Designing a minibinder against thioredoxin domain-containing protein 17

The target is thioredoxin domain-containing protein 17 from Penaeus: MVQKIAVEGFDAFVEAVEPFKASGKPVFVLFSGSKTSGGVSWCPDCVTAEPVVKGAVDKAAPEDAVFIYVGVGGRDFWKDPNCVFRTDARTKLKSVPTLMKYGTAQRLEEEQCAKADMVEMLFEDA

The starting binder is: MKFEDIVEKVKELAEQRFNLWEIMLMMWNELKRDVDDEEAEKFMKIIIKILKEIIRKRKKKKA

Co-folded model of the target and the binder:
Amino acid sequence: MVQKIAVEGFDAFVEAVEPFKASGKPVFVLFSGSKTSGGVSWCPDCVTAEPVVKGAVDKAAPEDAVFIYVGVGGRDFWKDPNCVFRTDARTKLKSVPTLMKYGTAQRLEEEQCAKADMVEMLFEDA
Amino acid sequence: MKFEDIVEKVKELAEQRFNLWEIMLMMWNELKRDVDDEEAEKFMKIIIKILKEIIRKRKKKKA
Repeated sequence: MVQKIAVEGFDAFVEAVEPFKASGKPVFVLFSGSKTSGGVSWCPDCVTAEPVVKGAVDKAAPEDAVFIYVGVGGRDFWKDPNCVFRTDARTKLKSVPTLMKYGTAQRLEEEQCAKADMVEMLFEDA
Repeated sequence: MKFEDIVEKVKELAEQRFNLWEIMLMMWNELKRDVDDEEAEKFMKIIIKILKEIIRKRKKKKA
């Protein structure tokens, strides 16, 4: 069963991936707009993608994989061009949602993250 | 755009040593430009099925 972790913010993301850097396990990260007071992400594409990605994890990801959900912060924080998720070399995000194989160039962005077969392709080519 | 042309293009790109993930995204971007979302999704299902088969064959070669 794939290990699943959910964190909020960049520092928590860094701490979450750190134990797995030397493990040889494939690490997949979904970056999503953080949930508002209503319990739903401010990002409509993220709301659509989240169930698709989470379902595909159980179906297609290697059993030794780690799946990490990361809330990137509120909409205003994300829209800042100096947002750390956009600038840090480990992430360099252009959009949310982004699903990446951490440590590689392999990622899906925006509406691609809601296409179950594309998401499964990312997990299976791990 | 014809189904046969898409299949042939995917196979040709795989022979040219493009990463299969790259082929998937190249075809997605091309289809999004040329056809509507419904048609793009139909063609992408076929393309991904072909790519998954290529992945399986490549894993057998490495074993």

All structures and binding outcomes described here are computed predictions, and none comes from an experiment.

1. Would E39T with I55R be a gain or a loss for the binder's predicted binding? A gain. Binder I55, in helix 3, rests against target M121 and D125. Arginine keeps the M121 contact and adds a salt bridge to target E124, while binder position 39 makes no lasting contact either way. Elsewhere, binder W28 gains a hydrogen bond to target E111 and binder K45 pairs with target D117, though binder K52 loses its bridge to target E120. A positive charge beside an acidic helix is the likelier cause, but the substitutions are not tested apart. Both carry forward.

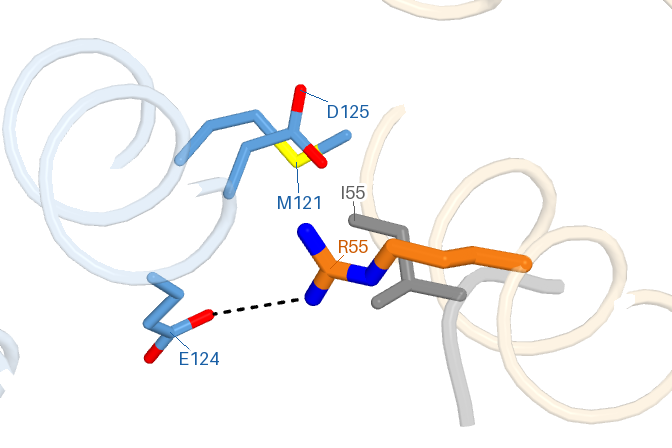
I55R is shown near target M121, E124 and D125, with the old side chain gray, the new one orange and target residues blue. Each close-up shows one of several predicted models, with close polar atoms joined by dashes; a bond that most other predictions lack is treated as absent in the text.

2. Do W21A, L25Q and R55E raise, lower or preserve predicted binding, compared with the best design so far? They lower it sharply. Binder W21 lies against target Q106, L108, M121 and L122, with binder L25 at the edge of that patch. The mutant cannot be placed reliably, but alanine presumably gives up nonpolar contact, glutamine adds polarity, and binder E55 would face the like charge of target E124.

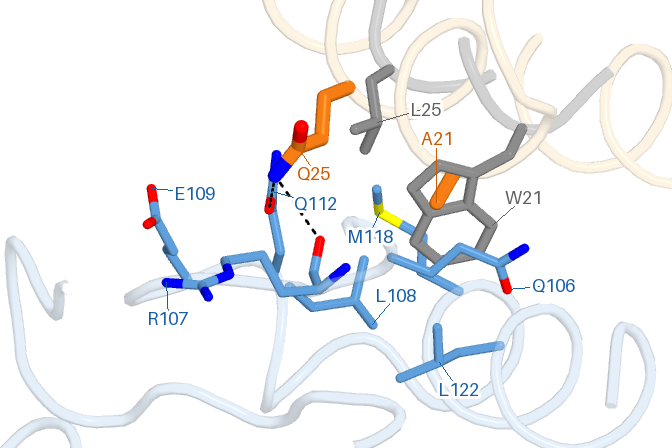
W21A and L25Q are shown near target Q106, R107, L108, Q112, M118 and L122.

3. Is the M24F, I48W mutant likely to gain or lose affinity? It is likely to lose a great deal. Binder M24 meets target M118 and M121, and binder I48 meets target D117 and M118. No dependable arrangement emerges with the aromatic replacements, perhaps because rigid rings crowd a spot where the two proteins already fit closely.

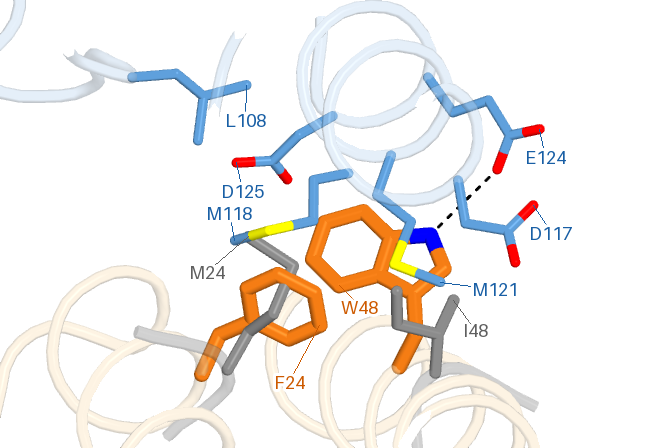
M24F and I48W appear with target L108, D117, M118 and M121.

4. Does I48K with K52E reduce predicted affinity? Yes, it seems to decrease. Binder K48 forms a salt bridge to target E120 but lacks the isoleucine's contact with target M118. Binder K52 had touched target M121 and paired with target E124, whereas glutamate puts a negative charge beside that acid. The new bridge apparently cannot offset the repulsion and lost packing.

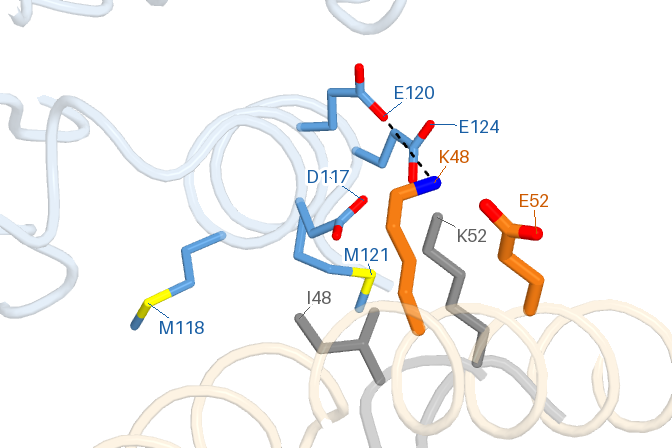
I48K and K52E are drawn beside target D117, M118, E120, M121 and E124.

5. Would W28N, K45Y and L51F be a gain or a loss for modelled binding? A large loss. Binder W28 covers target Q112, K115 and M118 and hydrogen-bonds to target E111. Binder K45 pairs with target D117, and binder L51 only grazes target M121. The mutant's placement is uncertain, but removing a broad ring and a charge pair together is a plausible cause.

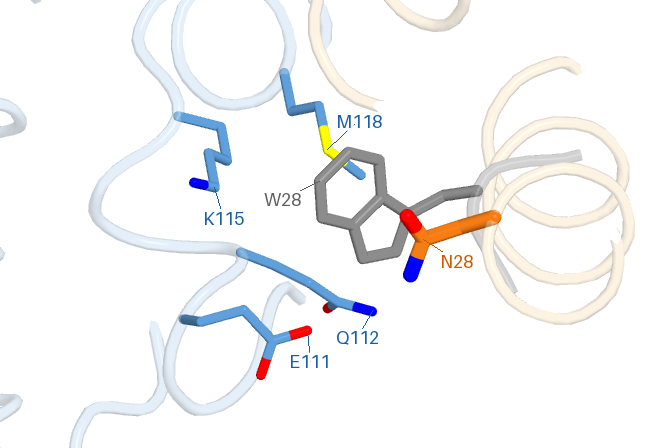
W28N is overlaid on the earlier design's pose, beside target E111, Q112, K115 and M118.

6. Does W21E with E41G raise, lower or preserve computed binding? It lowers it. A charge replaces the ring that lies on target L108, M121 and L122, and glycine removes the binder's salt bridge to target K115. Glycine may also loosen helix 3. With no trustworthy structure for this complex, any of these could be responsible.

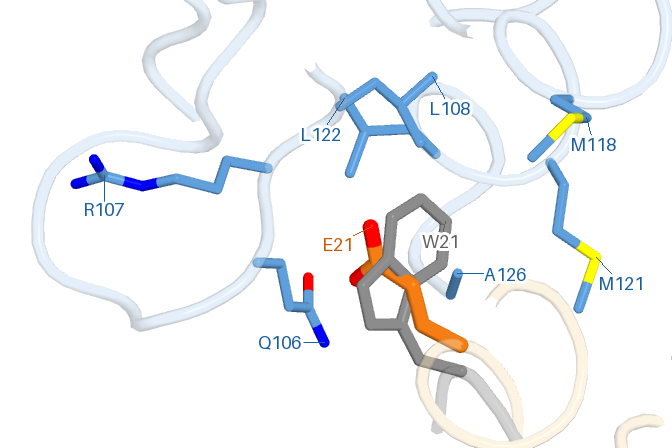
W21E is shown among target Q106, R107, L108, M121 and L122.

7. Is the W21Y, W28N mutant likely to gain or lose affinity? It is likely to lose. Binder Y21 keeps target Q106 and L122 and hydrogen-bonds to the backbone of target R107, but no longer reaches target L108 or M121. Binder N28 retains only target M118. Although contacts also shift along helix 3, the result suggests that these smaller side chains cover too little surface.

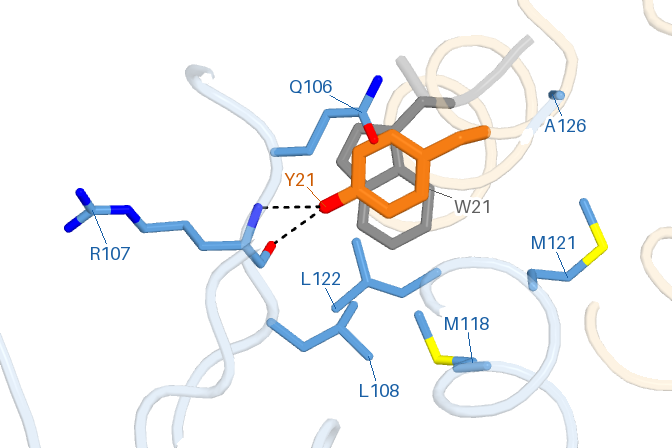
W21Y appears with target Q106, R107, L108, M121 and L122.

8. Do M24Y, L25F and K52L reduce predicted affinity? Yes, it seems to fall steeply. The rings enter where binder M24 meets target M118 and M121 and where binder L25 skims target L108. Leucine, meanwhile, cannot keep binder K52's salt bridge to target E124. Crowding and lost charge pairing are reasonable guesses, since no convincing bound structure emerges.

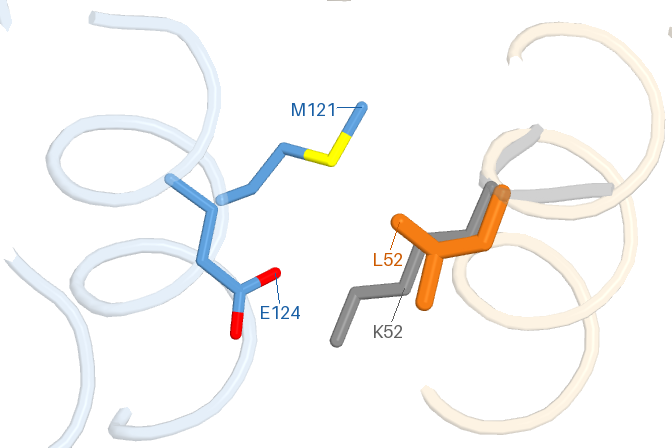
K52L is superimposed on the earlier design's pose, near target M121 and E124.

9. Would L25M be a gain or a loss for predicted binding? A gain. Binder L25, in helix 2, only brushes target R107, L108, Q112 and M118, while methionine settles against target L108. Its longer, flexible chain probably reaches this strand more easily. Binder I48 also gains target M121 and binder K52 regains its bridge to target E120, although the hydrogen bond to target E111 and the bridge to target D117 lapse. L25M joins the best design so far.

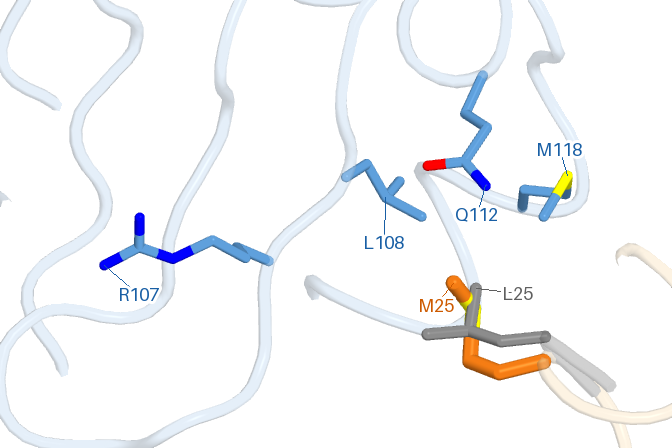
L25M is drawn with target R107, L108, Q112 and M118.

10. Does E41N with K52L raise, lower or preserve modelled binding? It lowers it greatly. Binder N41 offers target K115 a hydrogen bond in place of a salt bridge. Binder L52 still touches target M121 but cannot pair with target E120 and E124, and binder M25 slips off target L108. Nonpolar contact and a neutral hydrogen bond seem to be poor replacements for complementary charges here.

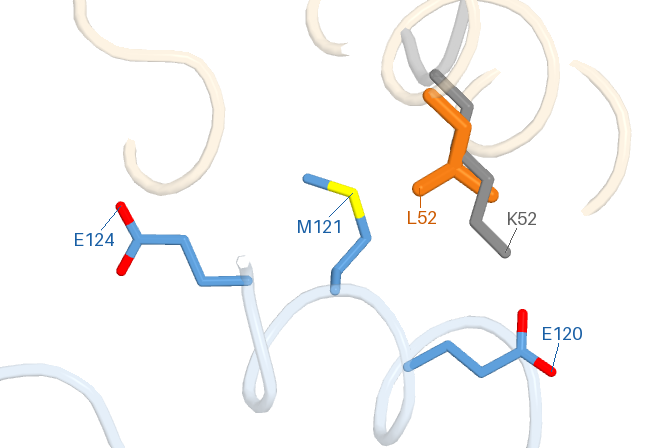
K52L is shown beside target E120, M121 and E124.

11. Is the E15A, E38A, K57E mutant likely to gain or lose affinity? Likely neither, as predicted affinity holds about level. These binder positions, in helices 1 and 3, make no lasting contact with the target before or after, which probably explains why their charges matter little. The substitutions are not kept.

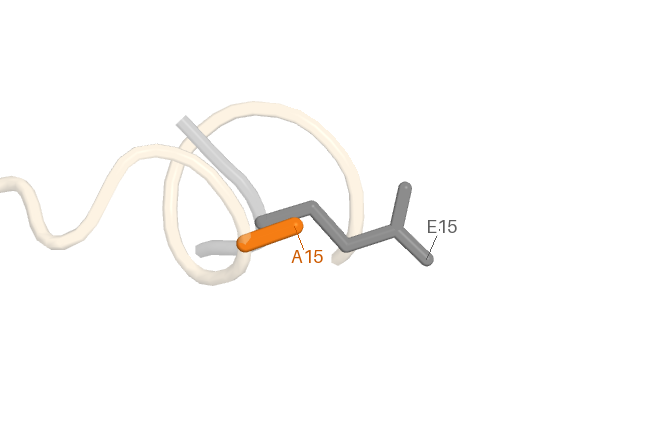
E15A is shown with no target residue near enough to draw.

12. Does M25F with I48W reduce computed affinity? Yes, it seems to drop a long way. Binder M25 rests on target L108, and binder I48 fits against target D117, M118 and M121. The mutant has no reliable placement. Each ring has now appeared with different partners and a similar result, which suggests limited room without isolating either position.

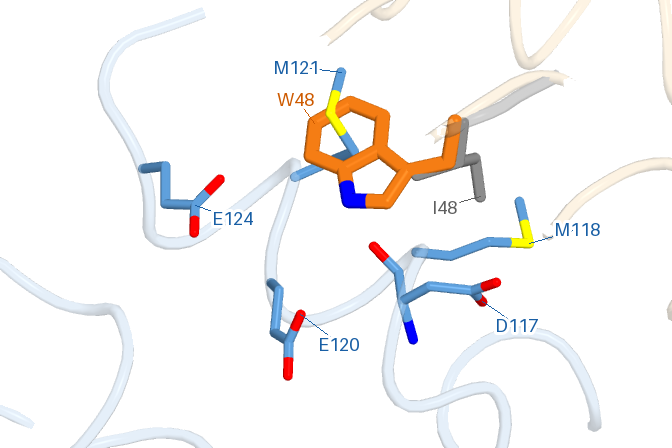
I48W is laid onto the earlier design's pose, near target D117, M118 and M121.

13. Would M25N with E41W be a gain or a loss for predicted binding? A loss. Binder N25 gives up target L108 and only skims target Q112. Binder W41 lies against target K115 and M118 but cannot form the glutamate's salt bridge. Binder W21 also loses target L108 and M121, so the added ring apparently fails to make up for what is lost.

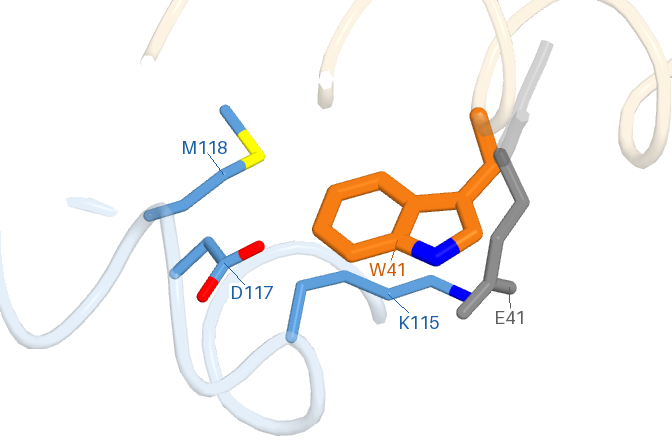
E41W appears beside target K115, D117 and M118.

14. Does M44F with K59R raise, lower or preserve expected binding? It lowers it. Binder M44 scarcely reaches the target, whereas phenylalanine presses on target K115 and M118. However, binder W28 loses target E111 and Q112, and binder I48 loses target M118. Binder R59 makes only a faint new contact with target E124. The ring may be displacing useful neighbors.

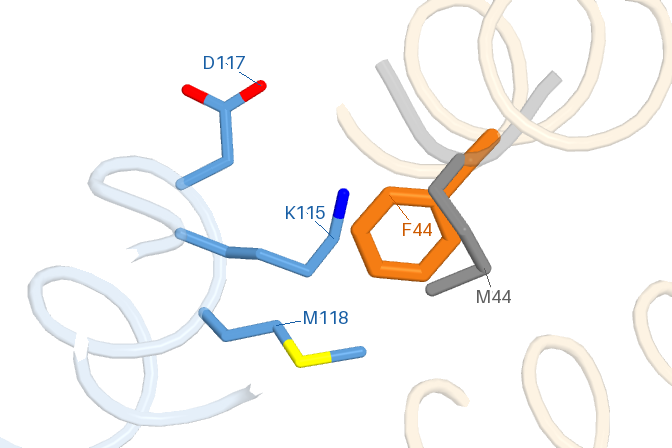
M44F is drawn near target K115, D117 and M118.

15. Is the N29D, A40V mutant likely to gain or lose affinity? It is likely to gain. Neither binder position, in helices 2 and 3 respectively, touches the target steadily before or after, so the contacts do not explain the result. Both substitutions enter the best design so far.

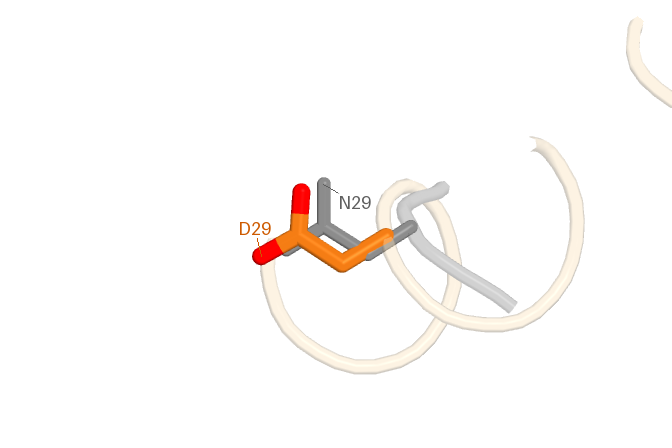
N29D is shown with no target residue within drawing range.

16. Does E41L with K52A reduce predicted affinity? Yes, it seems to decrease greatly. Binder E41 only lightly touches target K115 in the best design so far, and leucine rests against that residue. Alanine loses binder K52's contact with target M121 and its salt bridges to target E120 and E124. That seems the larger sacrifice, though the substitutions are not separated.

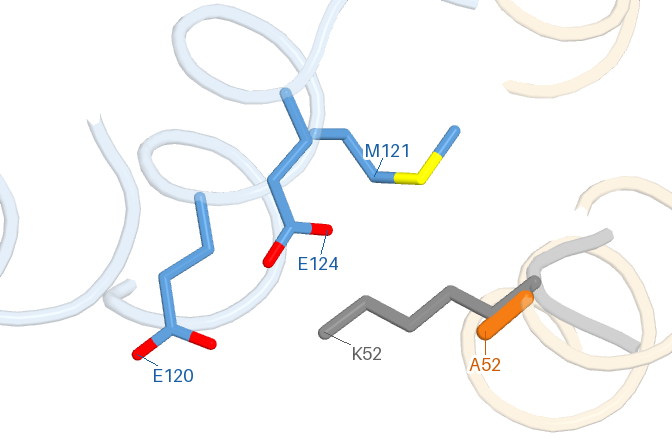
K52A appears with target E120, M121 and E124.

17. Would L20V, F43Y and K59R be a gain or a loss for modelled binding? A gain. Binder V20 meets target M121, where leucine had no lasting contact. Binder R59 turns a glancing touch on target E124 into a backbone hydrogen bond, and binder position 43 stays off the interface. These additions may outweigh binder L51 leaving target M121 and binder D37 approaching the like charge of target E111. K59R also appears in mutant 14, so it does not guarantee improvement. All three substitutions are kept.

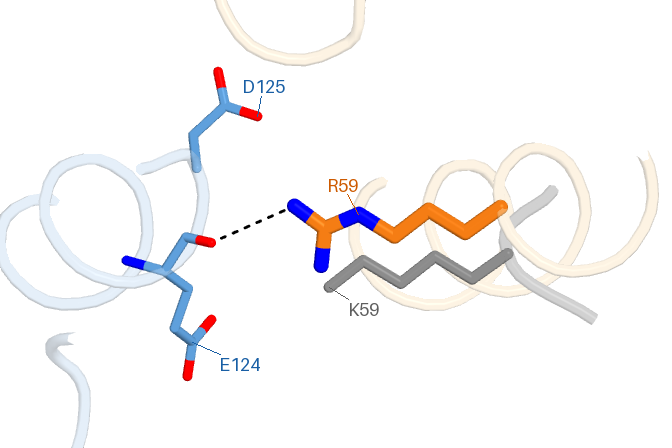
K59R is shown near target E124 and D125.

The best design overall carries L20V, L25M, N29D, E39T, A40V, F43Y, I55R and K59R. It is predicted to bind far better than the start, and its interface is modelled with confidence.

Its sequence is: MKFEDIVEKVKELAEQRFNVWEIMMMMWDELKRDVDDETVEKYMKIIIKILKEIRRKRRKKKA

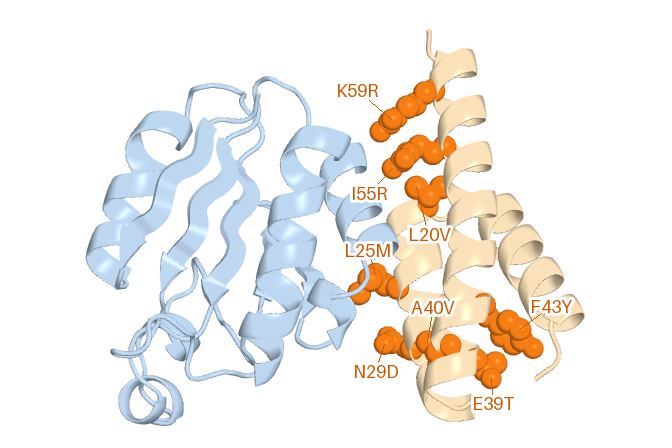
The whole final complex shows the target in pale blue and the binder in pale orange, with side chains that differ from the start as orange spheres.

The predictions favor a close nonpolar fit over target L108, M118, M121 and L122. On the binder, that means broad tryptophan rings at 21 and 28, flexible methionines at 24 and 25, and compact aliphatic side chains at 20 and 48. Of these, only M25 is supported by a substitution made alone.

Around that patch, they favor complementary charges. Binder K32, K45, K52 and R55 pair with target E111, D117, E120 and E124 respectively, while binder E41 pairs with target K115 and binder R59 reaches the backbone of target E124.

Judging from combined substitutions, the binder changes to avoid are shrinking either tryptophan, placing aromatic rings at 24, 25, 44 or 48, making 25 or 48 polar, and removing or reversing the charges at 41, 52 and 55.